User: The target is a DUF4440 domain-containing protein from Actinoplanes: MQHEVAAAFEAYEKALISNDVEAILGFFAAGAVRYGLADQQVGLEEQRRWRLAQPPLPPGRFLRDTIISPYGDQVVVVNTRFGYPGRDVLGRQSQTWVRLPEGWRIVAAHVSEPLP

The starting minibinder is: SVEARIEDLVRQLMEAGRIEDIAERYAKGEKLVAEVEKLSADDIEEFLRRFKAAAKKEPEYQLFYDVVINEAAQHLQQLRN

Co-folded model of the target and the binder:
Amino acid sequence: MQHEVAAAFEAYEKALISNDVEAILGFFAAGAVRYGLADQQVGLEEQRRWRLAQPPLPPGRFLRDTIISPYGDQVVVVNTRFGYPGRDVLGRQSQTWVRLPEGWRIVAAHVSEPLP
Amino acid sequence: SVEARIEDLVRQLMEAGRIEDIAERYAKGEKLVAEVEKLSADDIEEFLRRFKAAAKKEPEYQLFYDVVINEAAQHLQQLRN
Repeated sequence: MQHEVAAAFEAYEKALISNDVEAILGFFAAGAVRYGLADQQVGLEEQRRWRLAQPPLPPGRFLRDTIISPYGDQVVVVNTRFGYPGRDVLGRQSQTWVRLPEGWRIVAAHVSEPLP
Repeated sequence: SVEARIEDLVRQLMEAGRIEDIAERYAKGEKLVAEVEKLSADDIEEFLRRFKAAAKKEPEYQLFYDVVINEAAQHLQQLRN
């Protein structure tokens, strides 16, 4: 269970780095809600539109302090911090994954940065 | 000895982190963590100490190592709760 979501989360991060929008969307449930740093999307159509409008992520994205927490056998929460070379501030990413008939999917995602 | 078993588990999990295929990496990790979870609470604590030290030397595989660390730590907490 935790290892299934860990594998999916790593594949999701790989899709982000490659800027493969359809692959990225494949990790989200149809009605998923995502709050980005300065943006929000309700459902896959809004997310697709937003991601197609964004430039690729800067090179060298890395993760720190990843914690994968199961709550029963149907829900897993992923928390991690992400960064880029030359930036002192790490972002934070929280995702709720749910076991659906089609597999594990992100139903809620939140990205933040600590205030100065 | 228990020390030799702990050292072997650390070695195998470090090797597993280097597996290129994501599905294979996490499948191997799951099997090896199940072996760590058969250890006593004190031996899991020693495993964690050694594994964390080894993981610091190879930061490029940190996501997989974090998963191993957190799962073993969660099990240790359950044994001592």

Where do they meet?

Advisor: The site spans the target's Met1 and Gln2, its helix face from His3 to Lys14, and its strand-and-loop stretch from Leu63 to Ile68. Binder helices 2 and 4 lie against it. Every structure and binding outcome here is computed, not measured. Target residues are marked as such; all others are the binder's.

User: Take the best design so far as the template. Does Arg25→Lys/Glu71→Arg weaken or strengthen the association?

Advisor: It is predicted to strengthen it, and this becomes the template. Lys25 keeps the salt bridge to target Glu10. Arg71 gives up a hydrogen bond to target His3 and only grazes target Gln2, while Ile22 gains packing against target Lys14. Neither substitution can be credited alone.

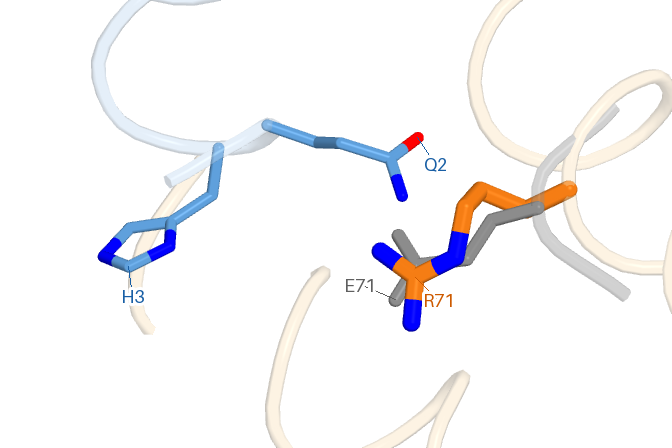
Glu71→Arg near target Gln2 and His3, with the old side chain gray, the new orange and the target blue. In every panel, a dashed line is a polar contact in that particular model; the text follows the consensus of the predictions, so the two can differ.

User: Is binding stronger or weaker with Leu63→Ala/Asp66→Gln?

Advisor: Far weaker, by prediction. Binder Leu63 contacts target Phe9, Glu10, Leu63 and Thr66; alanine reaches only the glutamate. Gln66 loses hydrogen bonds to the backbone of target Asp65 and Thr66. Either loss could matter.

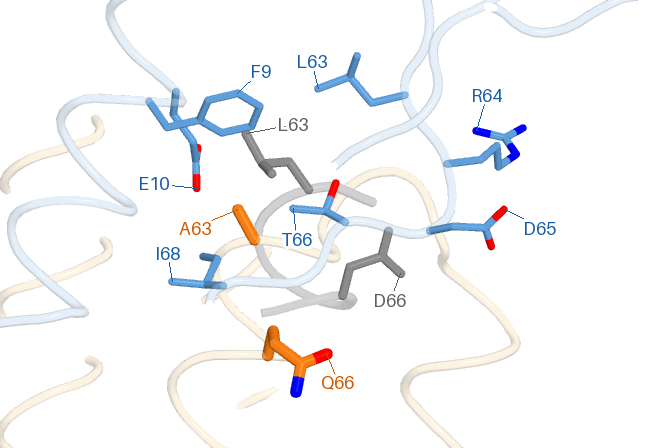
Leu63→Ala/Asp66→Gln with target Phe9, Glu10, Asp65 and Thr66.

User: Rate Ile22→Leu: helps, hurts, or neutral?

Advisor: It helps predicted binding and is carried forward. Leucine keeps isoleucine's packing against target Ala7, Glu10 and Ala11, though it loses target Lys14. Branching farther from the backbone may suit this alanine-lined surface.

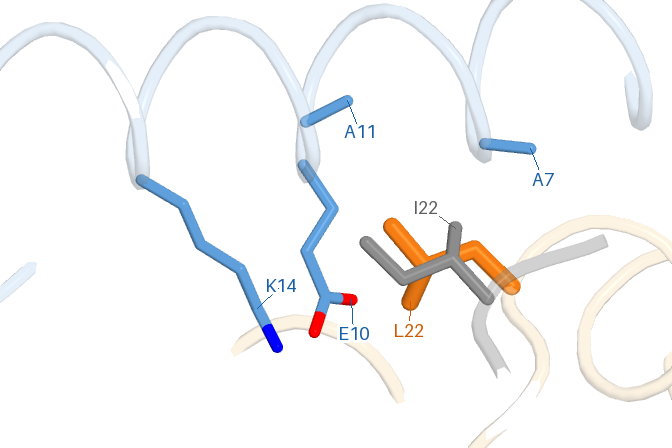
Ile22→Leu with target Ala7, Glu10, Ala11 and Lys14.

User: Might Val67→Phe/Arg71→Asp be expected to bind more poorly?

Advisor: Yes, poorer binding is expected. Valine sits against target Thr66 and Ile68, whereas phenylalanine meets target Gln2, His3 and Ala6. Asp71 finds no steady partner. The ring may be too bulky for valine's place.

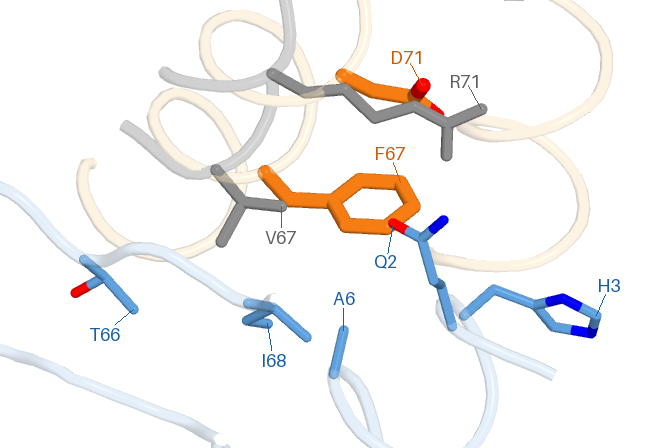
Val67→Phe/Arg71→Asp with target Gln2, His3, Thr66 and Ile68.

User: Would Val67→Asn/Asn70→Phe bind any differently from the template?

Advisor: Yes, more weakly in the model. Polar Asn67 gives up valine's packing and only brushes target Ile68. Phe70 still meets target Ile67, but its ring cannot replace asparagine's hydrogen bond to the target Thr66 backbone.

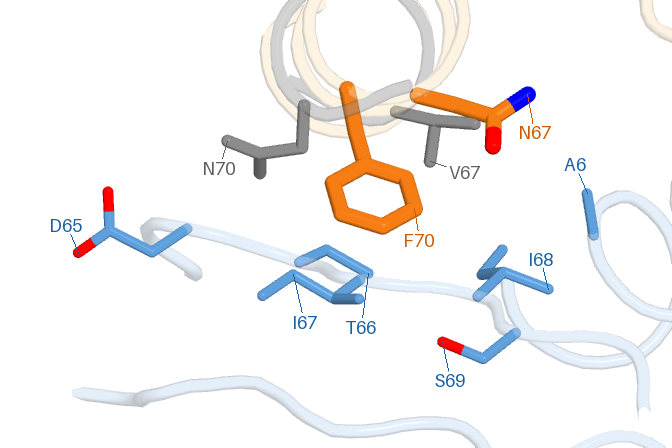
Val67→Asn/Asn70→Phe with target Thr66, Ile67 and Ile68.

User: Does Tyr26→Phe/Glu30→Ile weaken or strengthen the association?

Advisor: It greatly weakens the predicted association. In the template, Tyr26 lies across target His3, Ala6, Ala7 and Glu10, hydrogen-bonding to the last, and Glu30 rests against target His3. Losing the hydroxyl may matter, but this design cannot be placed reliably, so its contacts are unknown.

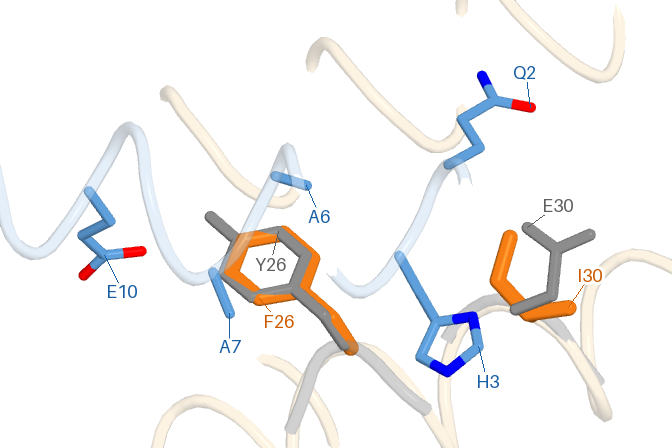
Tyr26→Phe/Glu30→Ile with target His3, Ala6, Ala7 and Glu10.

User: Pick the word for Leu63→Ile/Val67→Leu: stronger or weaker?

Advisor: Weaker, as computed. Ile63 loses target Thr66, and Leu67 leaves target Thr66 and Ile68 for target His3. New hydrogen bonds elsewhere apparently do not compensate. Both positions stay hydrophobic, suggesting that shape matters too.

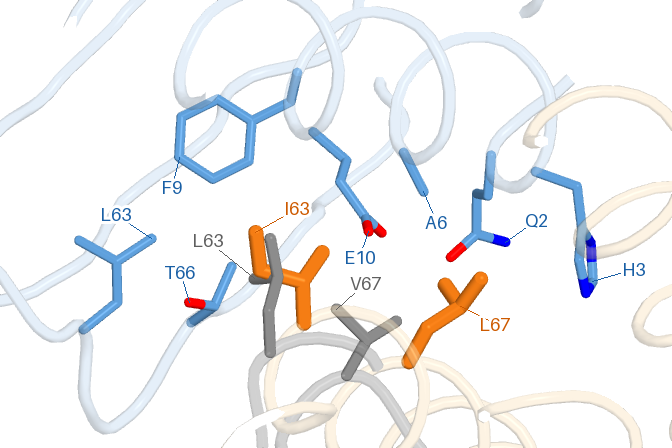
Leu63→Ile/Val67→Leu with target His3, Phe9 and Thr66.

User: Does Tyr26→Leu help, hurt, or do neither?

Advisor: It hurts predicted binding badly. No dependable bound arrangement emerges. Leucine has neither the flat ring that covers the target helix nor the hydroxyl that bonds to target Glu10, and this lone substitution isolates tyrosine's importance.

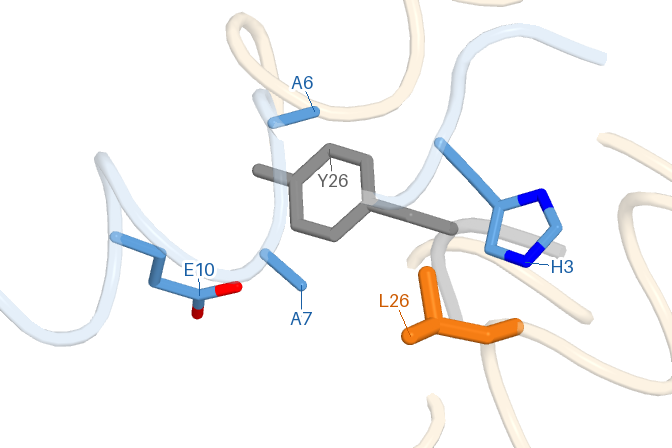
Tyr26→Leu with target His3, Ala6, Ala7 and Glu10.

User: Might Asn70→Ser/Arg71→Asp be expected to bind more poorly?

Advisor: No, better binding is expected, and this becomes the template. Ser70 keeps the hydrogen bond to the target Thr66 backbone and the contact with target Ile67. Where arginine grazes target Gln2, Asp71 packs against target Met1 and bonds to its backbone. Glu30 also gains contact with that methionine and hydrogen bonds to target His3. Asp71 has no steady partner alongside Phe67, so its role seems to depend on its neighbors.

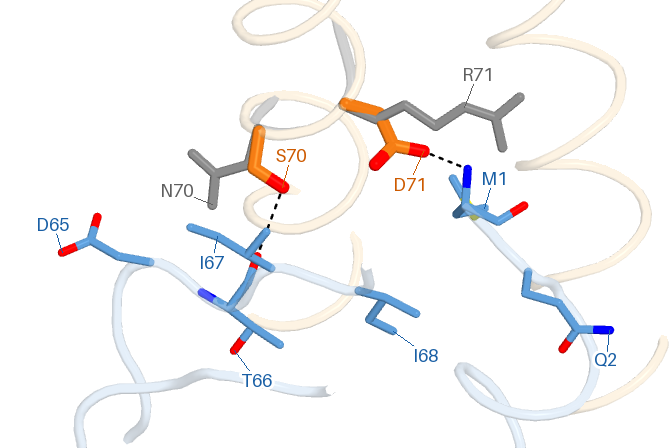
Asn70→Ser/Arg71→Asp with target Met1, Gln2, Thr66 and Ile67.

User: Would Gln74→Val bind any differently?

Advisor: Essentially no differently, by prediction, so the template stands. Glutamine only skims target Ile67 and valine makes no lasting contact, so little appears to be at stake.

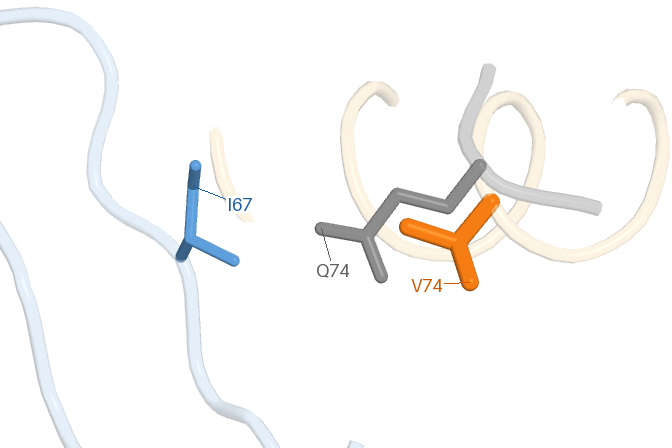
Gln74→Val with target Ile67.

User: Does Leu22→Val/Asp71→Glu weaken or strengthen the association?

Advisor: It weakens it sharply in the model. The shorter Val22 no longer reaches target Ala11. The longer Glu71 switches from target Met1 to target His3, while Glu30 loses its recently gained contacts with both. Side-chain length may matter at either position.

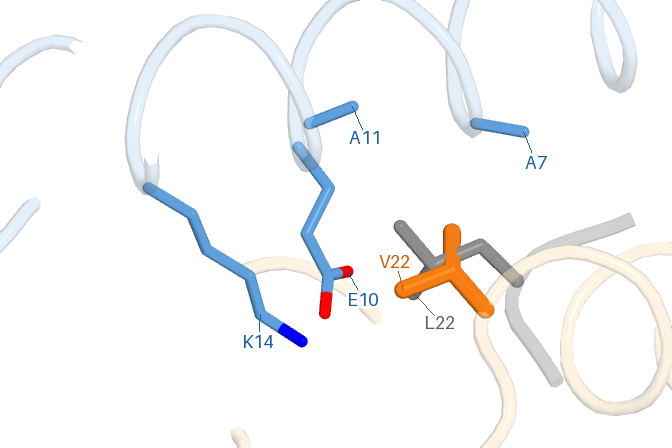
Leu22→Val with target Ala7, Glu10 and Ala11.

User: Stronger or weaker with Ala23→Tyr/Glu30→Leu?

Advisor: Much weaker, as predicted. Tyr23 merely exchanges a glancing contact with target Ala7 for one with target His3. Leu30 still touches that histidine but cannot keep glutamate's hydrogen bonds. It also loses target Met1, and Asp71's bond there disappears, plausibly loosening this end of the interface.

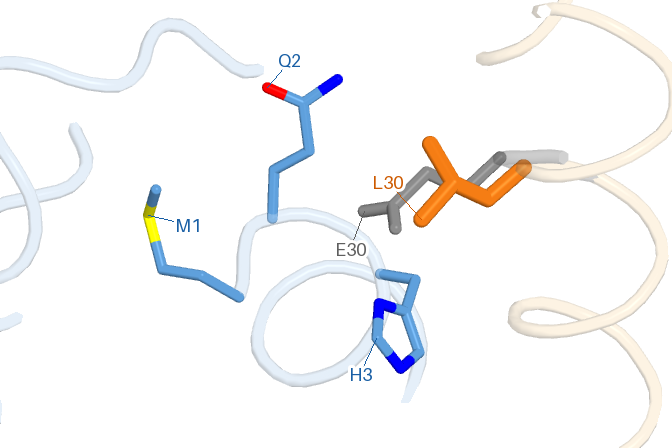
Glu30→Leu with target Met1, Gln2 and His3.

User: Rate Tyr26→Ser/Val33→Phe: helps, hurts, or neutral?

Advisor: It hurts severely in the prediction. Serine is probably too small to cover the target helix, and phenylalanine adds bulk where Val33 meets target Met1. The binder's placement is too uncertain to check either idea.

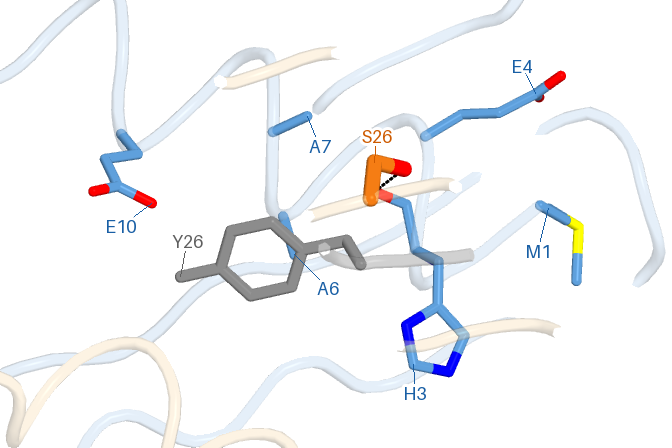
Tyr26→Ser with target His3, Ala6, Ala7 and Glu10.

User: Might Ala23→Gln/Tyr26→Ala be expected to bind more poorly?

Advisor: Yes, far poorer binding is expected. Gln23, like alanine, hardly meets target Ala7. Ala26 retains only target His3, and Glu30 loses its hydrogen bonds there. Removing tyrosine is the likelier cause.

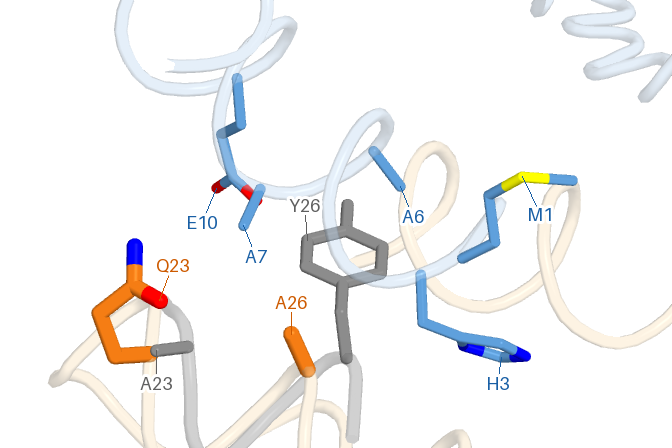
Ala23→Gln/Tyr26→Ala with target His3, Ala7 and Glu10.

User: Would Leu22→Ala/Asp71→Arg bind any differently from the template?

Advisor: Yes, far more weakly, as modelled. Ala22 keeps only target Ala7, and Arg71 trades the bond to target Met1 for a faint touch on target Gln2. Glu30 and Val67 also lose that methionine, so both ends of the interface thin out.

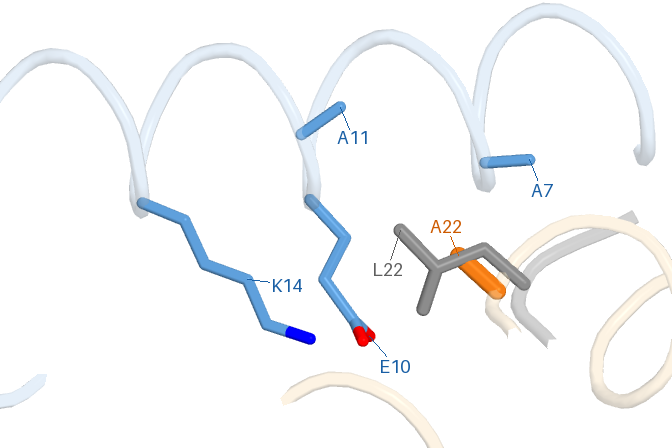
Leu22→Ala with target Ala7, Glu10 and Ala11.

User: Does Leu22→Glu/Tyr26→His weaken or strengthen the association?

Advisor: It is computed to weaken it greatly. Glu22 gains a salt bridge to target Lys14, but loses target Ala11 and brings a like charge near target Glu10. His26 still hydrogen-bonds to that glutamate but no longer packs against it. Repulsion and lost packing may outweigh the new bridge.

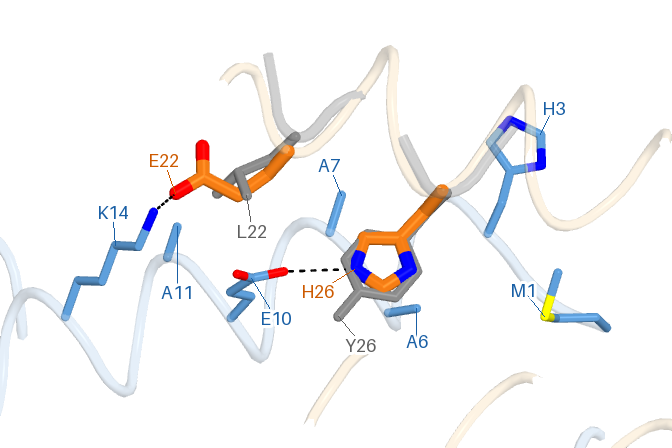
Leu22→Glu/Tyr26→His with target Glu10, Ala11 and Lys14.

User: Is binding stronger or weaker with Asp66→Ser?

Advisor: Neither; it is predicted to be about equal, and the template stays. Serine keeps the bond to the target Asp65 backbone, adds one to the target Thr66 backbone and removes a like-charge pairing, but loses aspartate's packing. These effects may cancel.

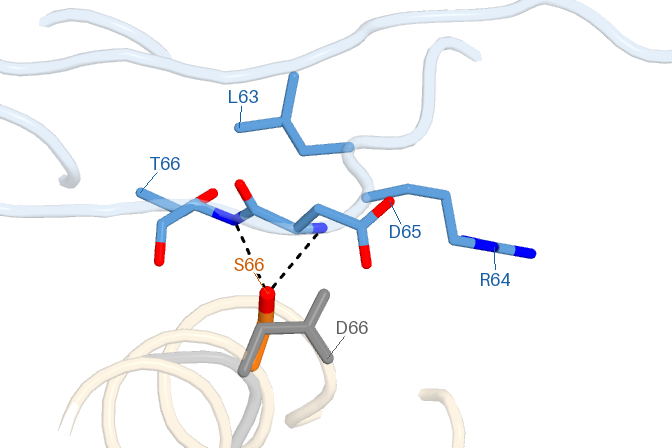
Asp66→Ser with target Asp65 and Thr66.

User: Which design is best overall?

Advisor: The one carrying Ile22→Leu/Arg25→Lys/Asn70→Ser/Glu71→Asp, predicted to bind far better than the start: SVEARIEDLVRQLMEAGRIEDLAEKYAKGEKLVAEVEKLSADDIEEFLRRFKAAAKKEPEYQLFYDVVISDAAQHLQQLRN

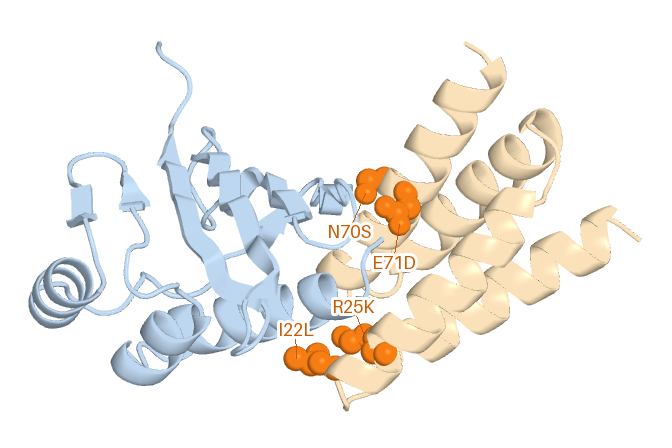
The final complex, target pale blue and binder pale orange, with side chains that differ from the start as orange spheres.

User: What does this target want from a binder?

Advisor: On binder helix 2, the predictions favor Tyr26 lying across the target helix and bonding to target Glu10; every design replacing it fares far worse. Around it, they favor Leu22 over target Ala7 and Ala11, a positive residue at 25 for target Glu10, and Glu30 hydrogen-bonding to target His3.

On helix 4, they favor Leu63 against target Phe9 and Thr66, and compact Val67 against target Thr66 and Ile68. Small polar side chains at 66 and 70 bond to the target backbone, and Asp71, paired with Ser70, engages target Met1. Position 66 tolerates serine, and 74 tolerates valine.

They disfavor small or acidic residues at 22, hydrophobic ones at 30 or 70, and reshaping 63 or 67, though these warnings come from paired substitutions whose separate effects remain uncertain.